# Minibinder substitutions against F(420)H(2) dehydrogenase subunit C

A tryptophan on a helix marks one end of the site on F(420)H(2) dehydrogenase subunit C from Methanomassiliicoccales. Most of the remaining site is a long loop of mixed hydrophobic and charged residues. The binder has 67 residues and three helices. All structures here are computed, as is every verdict on whether a substitution helps, harms or spares binding; nothing is measured.

Target sequence: MKVIIYDKPDRSVEEVAGAIRSKFPNAEIATAPNRMVMKVKREEFLDVCTFMKDEMSFEHNSCVTPVDYMDHFTVVYHISSWANHIWAEVQVDLPRDDPTVDSVTPLWGGANWHEREAFDLMGVVFKGHPDLRRIMLPEEFKFHPLRKDFQVGRRV

Starting binder: GISEEYEESYEATKKVAEEKGLTLAQYILFAVGERYIRILRNPSDDSEFLIRKFIRFLRLFLKKILN

This is the structural model for those sequences.
């Protein structure tokens, strides 16, 4: 009788990164033990995430955070594979004058509130989100107060 | 356009704040605070998650206005 060890990772981080690079050669991937940092073009982003979820067992999204660099936004996603013991950070650059990216809510329902938060505070638009509306600010406010160019008062 | 709507909303909100004797920052904090209080008075399964989002906003926004 063989004992099956269910906590062993199904794939190494190197195997996962290799699979992603093979299918998406434009993805920039840096690896470390049990983690990856990726930069993905907006046009491929949802396809990359879909591959990671469906084929590489990335079942969890814990963070969607926009970063304002004044000339563009970067949206930072934290997703993880518990089966492979891998934590991934995926970065997507968005043009400031069209800060739009596909929603990952079809992949991870937990992203729903994270994406609404990013929309509310920074004005990133997540295409395909089922109910993209403000959480914290009144709907009649059409500005996004955490943007670096939002003026709330004097800067000393 | 969207840009025009954004600027009109900003200026209208600033004017409302001034009429109330508040800075724009104070009025935004007031508006967010009212929504936060509604969550506390009407708890739901989402309340802890929402509370964390509100606390994160307050921390980041206060950091912004204090420089």

Substitutions are always in the binder, and residues numbered above 100 belong to the target. Each mutant is made from, and compared with, the best design so far.

1. Y10R gives a predicted gain and is carried forward. Arginine keeps the tyrosine's packing on target F150 and its hydrogen bond to the Q151 backbone. Packing on Q151 is lost, and binder Y6 leaves K142 and H144, so the contacts do not explain the gain.

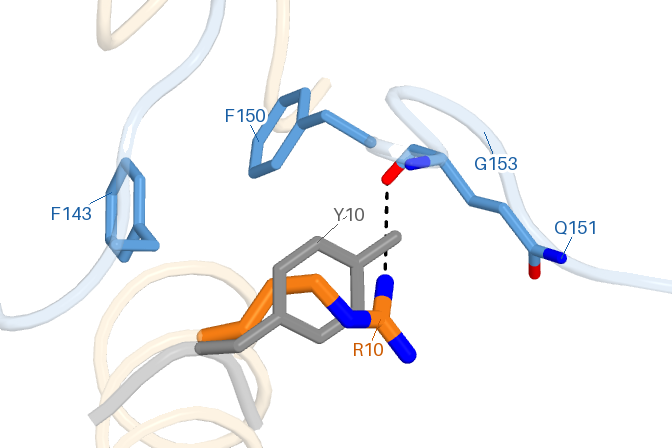
Y10R beside target F143, F150, Q151 and G153, with the old side chain gray, the new one orange and target residues blue. Only one of the repeated predictions is pictured each time, with dashes for its possible hydrogen bonds; the discussion ignores those that don't recur across predictions.

2. S9M/R10S is predicted to weaken binding. Binder S9 and R10 hydrogen-bond to the backbone of K142 and Q151, respectively, whereas their replacements only graze the loop around E140. The binder shifts, and its T13 leaves F141. Those bonds may hold helix 1 in place, though the two substitutions cannot be judged separately.

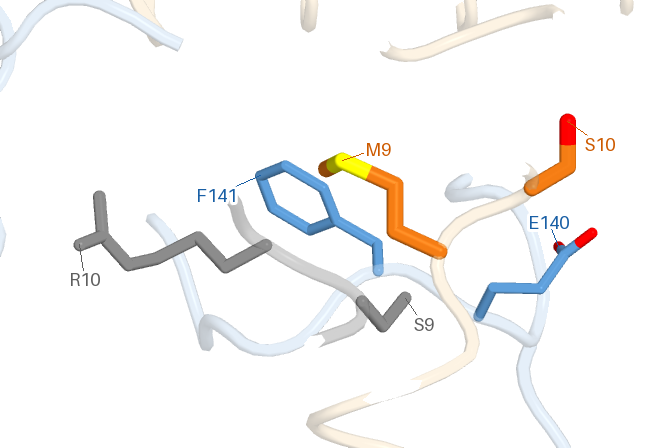
S9M/R10S near target E140 and F141, with the old binder laid onto the new pose.

3. Y6I/R56A is predicted to be deleterious. Isoleucine rests against target F143 as tyrosine does, but alanine gives up the salt bridge from R56 to E117. The missing charge pair is the likelier cause.

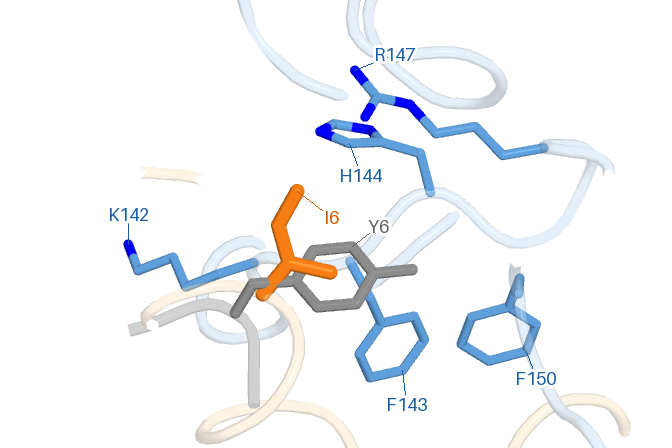
Y6I with target K142, F143, H144, R147 and F150.

4. Y6E/F49M is predicted to strengthen binding, and both substitutions are kept. Position 6 trades packing on F143 for light contact with K142, F143, H144 and R147, a fairly basic patch that may suit glutamate. M49 stays on W113 but lets go of H114. Binder R10 now packs against Q151, and K64 gains a hydrogen bond to the P145 backbone. Either substitution could be responsible.

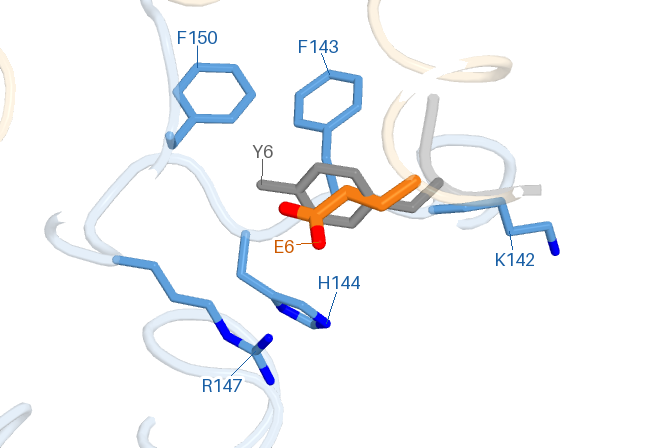
Y6E with target K142, F143, H144, R147 and F150.

5. D46N/F54M brings a predicted loss. Asparagine preserves the contact with target W113 but removes a charge, while methionine holds M136 without reaching I135. Binder K64 also loses its bond to P145. Which change matters is unresolved.

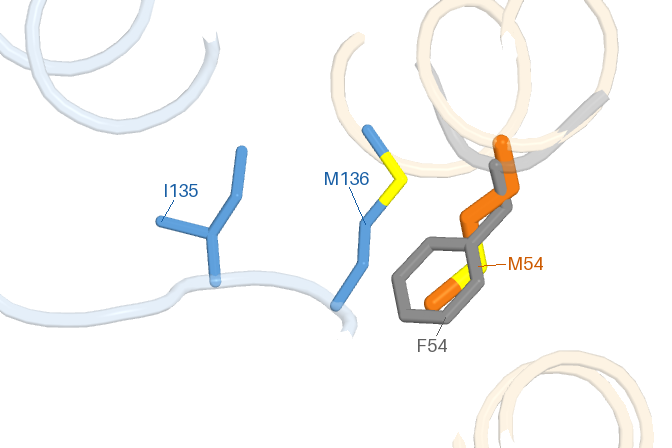
F54M beside target I135 and M136.

6. R35A/I65L is predicted to be neutral and is not adopted. R35 only brushes I135, M136 and L137 in the best design so far, and alanine manages to pack against M136. Leucine takes over the V152 contact. The long arginine appears dispensable here.

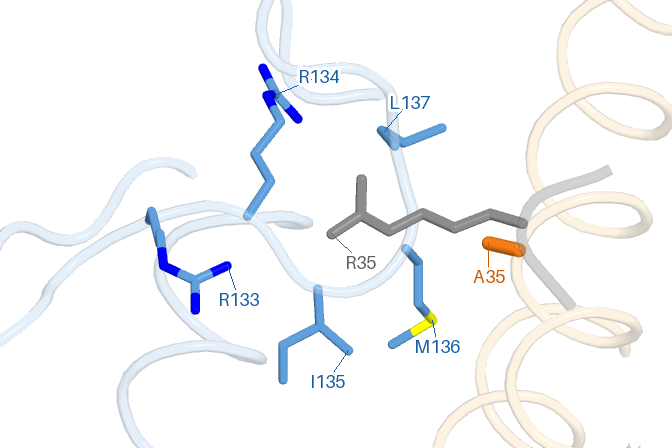
R35A with target R133, R134, I135, M136 and L137.

7. L24P is predicted to weaken binding. Leucine lightly touches target F150, Q151 and V152, and proline only V152. Binder R10 loses its hold on Q151, and T13 its packing on F141. Proline may distort helix 2 and thereby unsettle helix 1.

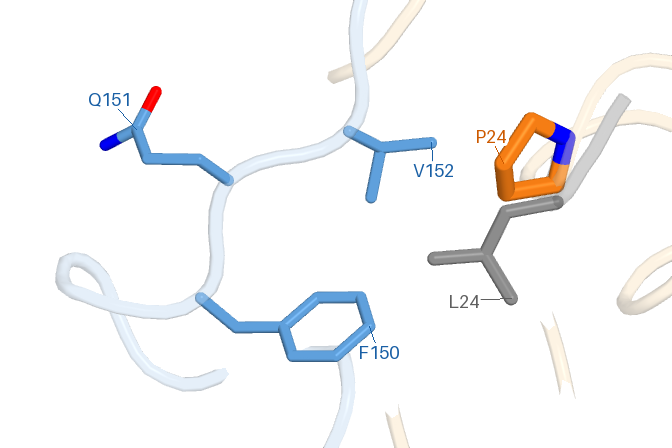
L24P near target F150, Q151 and V152.

8. L24K/L60R produces a large predicted loss. K24 gains packing on F150 and R154, plus a backbone hydrogen bond with R154, and R60 still lies against L146. However, binder E5 leaves K142, and R10 loses both F150 and its bond to Q151. Replacing leucines with charged residues may disturb the helical bundle at a cost the new contacts cannot repay.

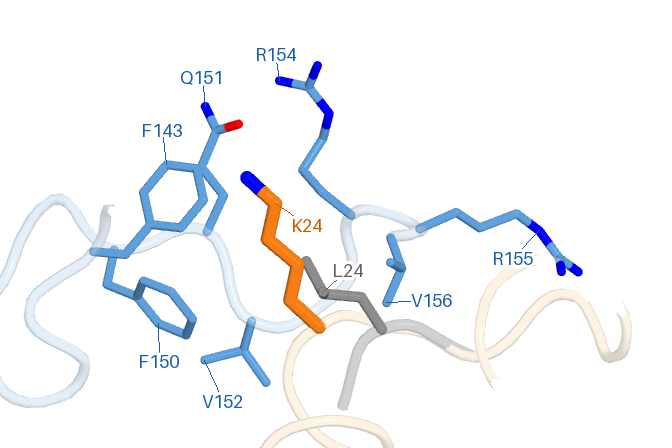
L24K with target F143, F150, Q151, V152, R154, R155 and V156.

9. L24K/F57W is predicted to be strongly deleterious. The mutant cannot be placed reliably on the target, so its contacts are unknown. Binder F57 normally sits among L121, M136, L137, P145 and L146, where tryptophan may be too bulky. Yet L24K is shared with the previous mutant and could also be to blame.

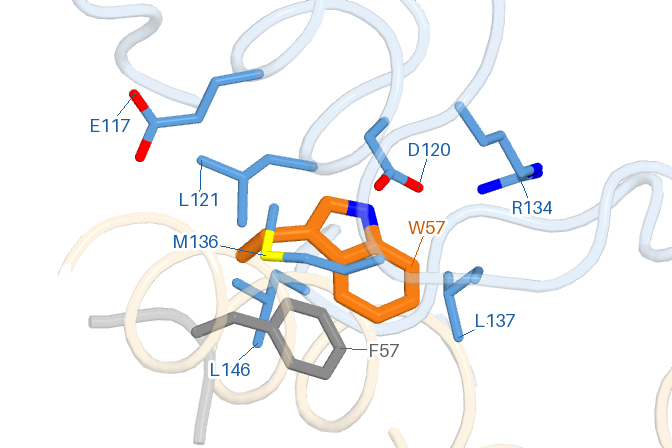
F57W laid onto the earlier design's pose, among target E117, L121, M136, L137 and L146.

10. R56K leaves predicted binding about the same, and arginine stays. Lysine preserves the salt bridge to target E117, suggesting that either positive side chain serves.

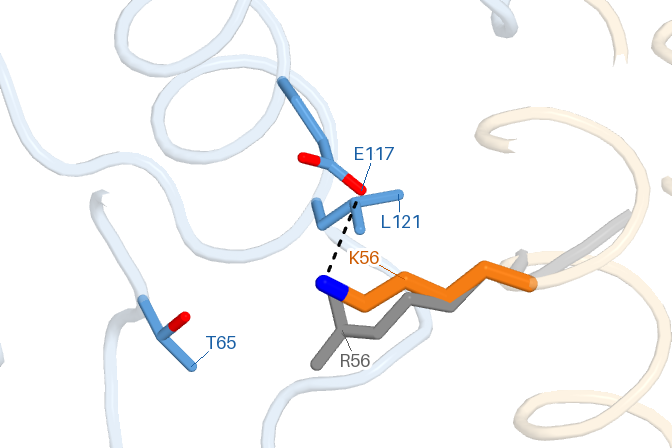
R56K with target T65, E117 and L121.

11. A31V is predicted to be neutral and is not kept. Both residues rest on target P138. The larger valine finds no new partner, and binder Y27 loses its contact with F141.

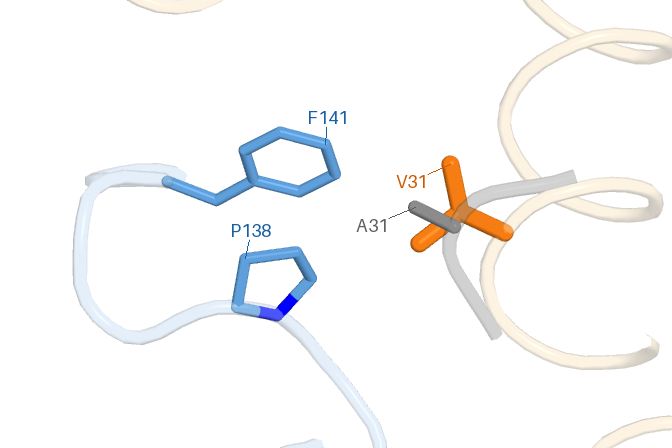
A31V beside target P138 and F141.

12. V32L/F54I is predicted to weaken binding greatly. L32 presses on M136 and L137, which valine only skims, while I54 keeps M136 and loses I135. The binder moves, pulling its E5 and S9 off K142. Extra bulk at position 32 may push it out of register.

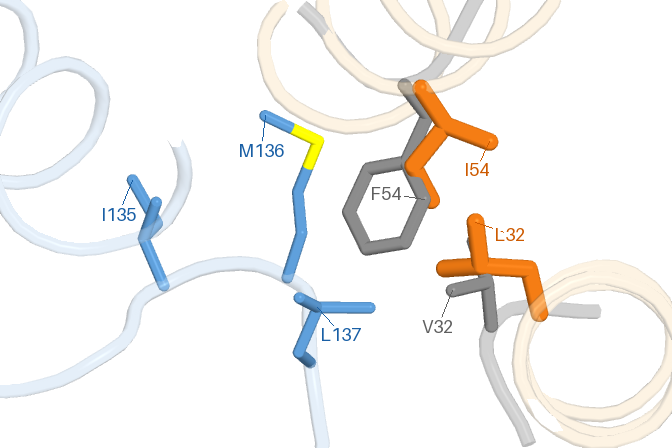
V32L/F54I with target I135, M136 and L137.

13. I2Y/I28L gives a predicted loss. Unlike the loose I2, tyrosine reaches D149 and F150 and hydrogen-bonds to the Q151 backbone. L28 adds F141 to its contacts with F143 and F150. Meanwhile, binder R10 loses packing on Q151, Y27 leaves F141, and K64 loses its P145 bond. The new contacts may simply displace better ones.

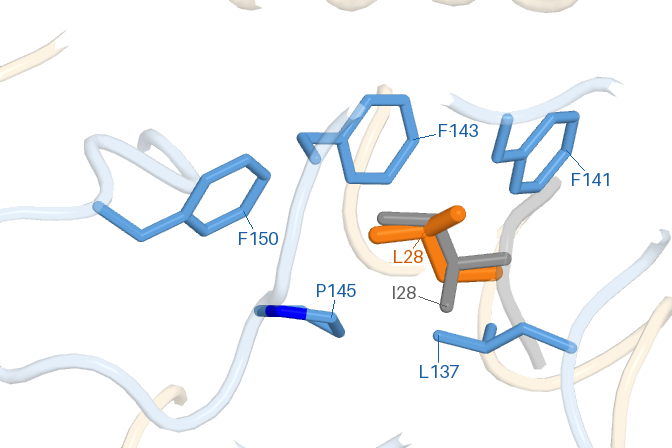
I28L among target L137, F141, F143, P145 and F150.

14. I65V makes no clear predicted difference, so isoleucine remains. Valine keeps target V152 and adds R155, while binder R10 stops packing on Q151. Position 65 seems to accept several aliphatic shapes.

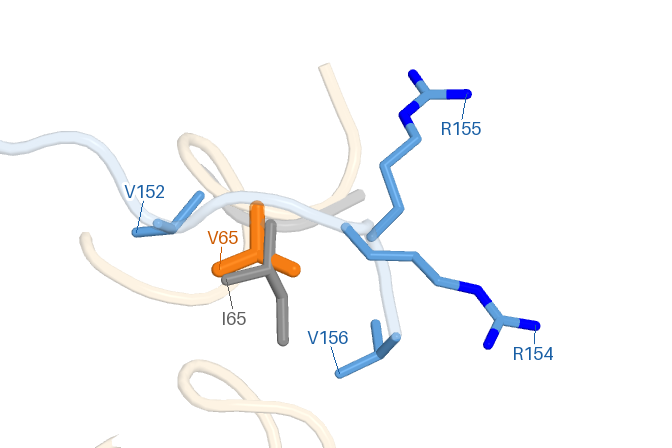
I65V with target V152, R154, R155 and V156.

15. E6Y/L60F is predicted to be deleterious. The restored tyrosine packs against F143 and F150, and F60 keeps the leucine's contact with L146. Binder K64 gains V152 but loses its P145 bond. The result fits a preference for glutamate near the basic patch, although the larger residue at 60 could also account for it.

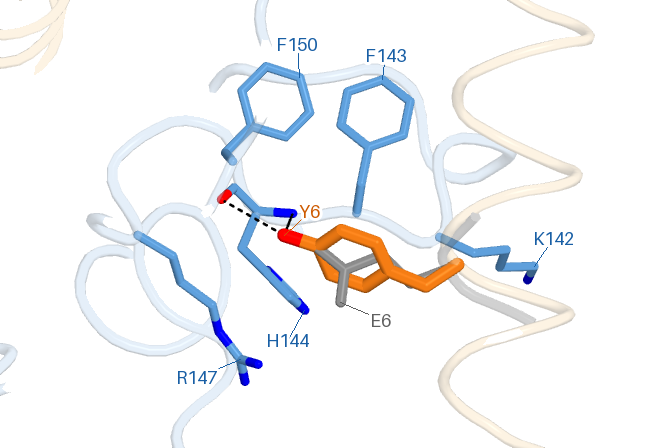
E6Y with target K142, F143, H144, R147 and F150.

16. F54I/L66N is predicted to be beneficial and becomes the best design so far. I54 retains only M136, but binder L50 and K53 take over the packing on I135. N66 grazes R155, where leucine has no stable contact. Repacking around I135 or a more polar tail could explain the gain. F54I is evidently tolerable, which points toward V32L, or that pairing, in mutant 12. The K64 bond to P145 disappears here too, so it seems inessential.

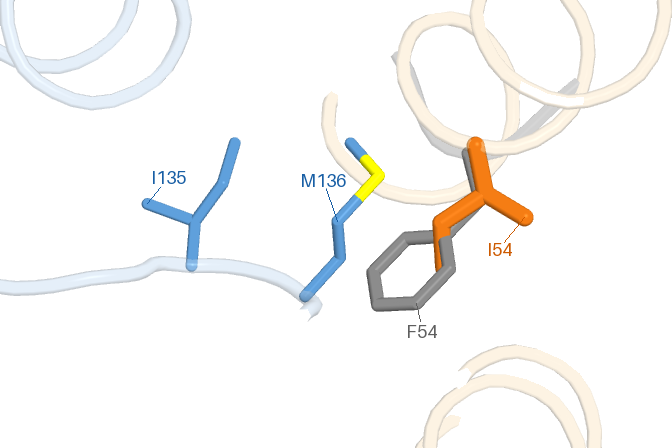
F54I beside target I135 and M136.

17. F57Q causes a large predicted loss. Phenylalanine nestles among target L121, M136, P145 and L146, whereas the glutamine mutant yields no trustworthy model of the complex. A polar amide probably cannot replace the ring in this hydrophobic patch, and this time no second substitution clouds the result.

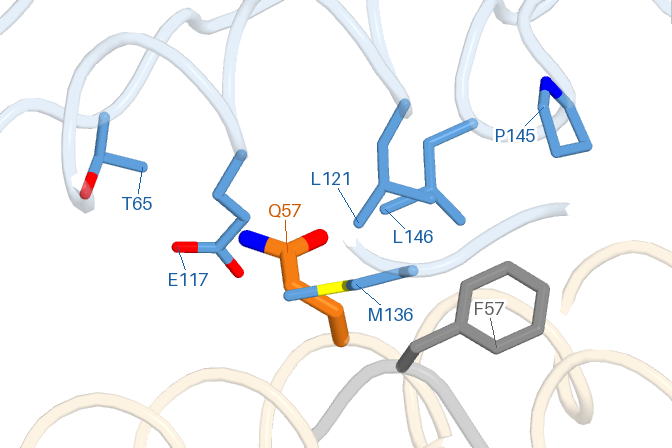
F57Q with target T65, E117, L121, M136, P145 and L146.

The best design overall is mutant 16, carrying Y6E/Y10R/F49M/F54I/L66N. It shows a large predicted gain over the start, and its confidently modelled interface includes a salt bridge from binder E6 to target R147.

Final binder: GISEEEEESREATKKVAEEKGLTLAQYILFAVGERYIRILRNPSDDSEMLIRKIIRFLRLFLKKINN

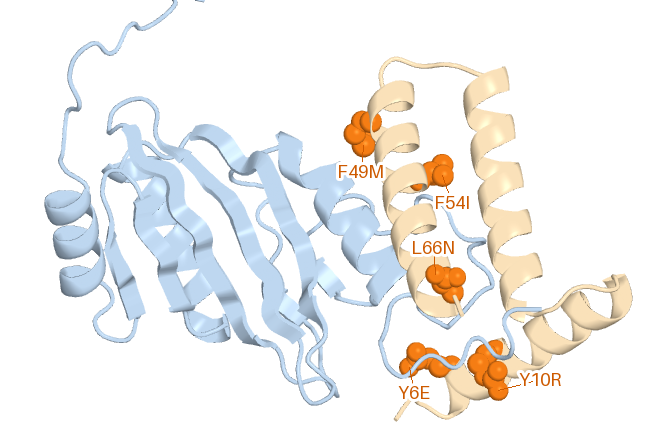
The final complex, with the target pale blue, the binder pale orange and side chains that differ from the start as orange spheres.

Against this target, the predictions favor a hydrophobic face on binder helix 3, centred on phenylalanine at 57 and flanked by L60 and F61 against target L146. Beside it, K53 and a positive residue at 56 pair with target E117, while D46, M49 and L50 cover W113. On helix 1, they favor serine at 9 and arginine at 10, which hydrogen-bond to the target loop's backbone, and probably glutamate at 6. Binder T13, Y27 and I28 meet that loop's phenylalanines. Positions 31 and 65 tolerate conservative aliphatic changes, and 54 accepts isoleucine.

The clearest thing to avoid is polar glutamine at 57, followed by proline at 24. Paired substitutions also cast doubt on lysine at 24, added bulk at 32 or 57, and replacing leucine at 60. Extra contacts alone do not bring a predicted gain, particularly when helix 1 loses its backbone hydrogen bonds to the target loop.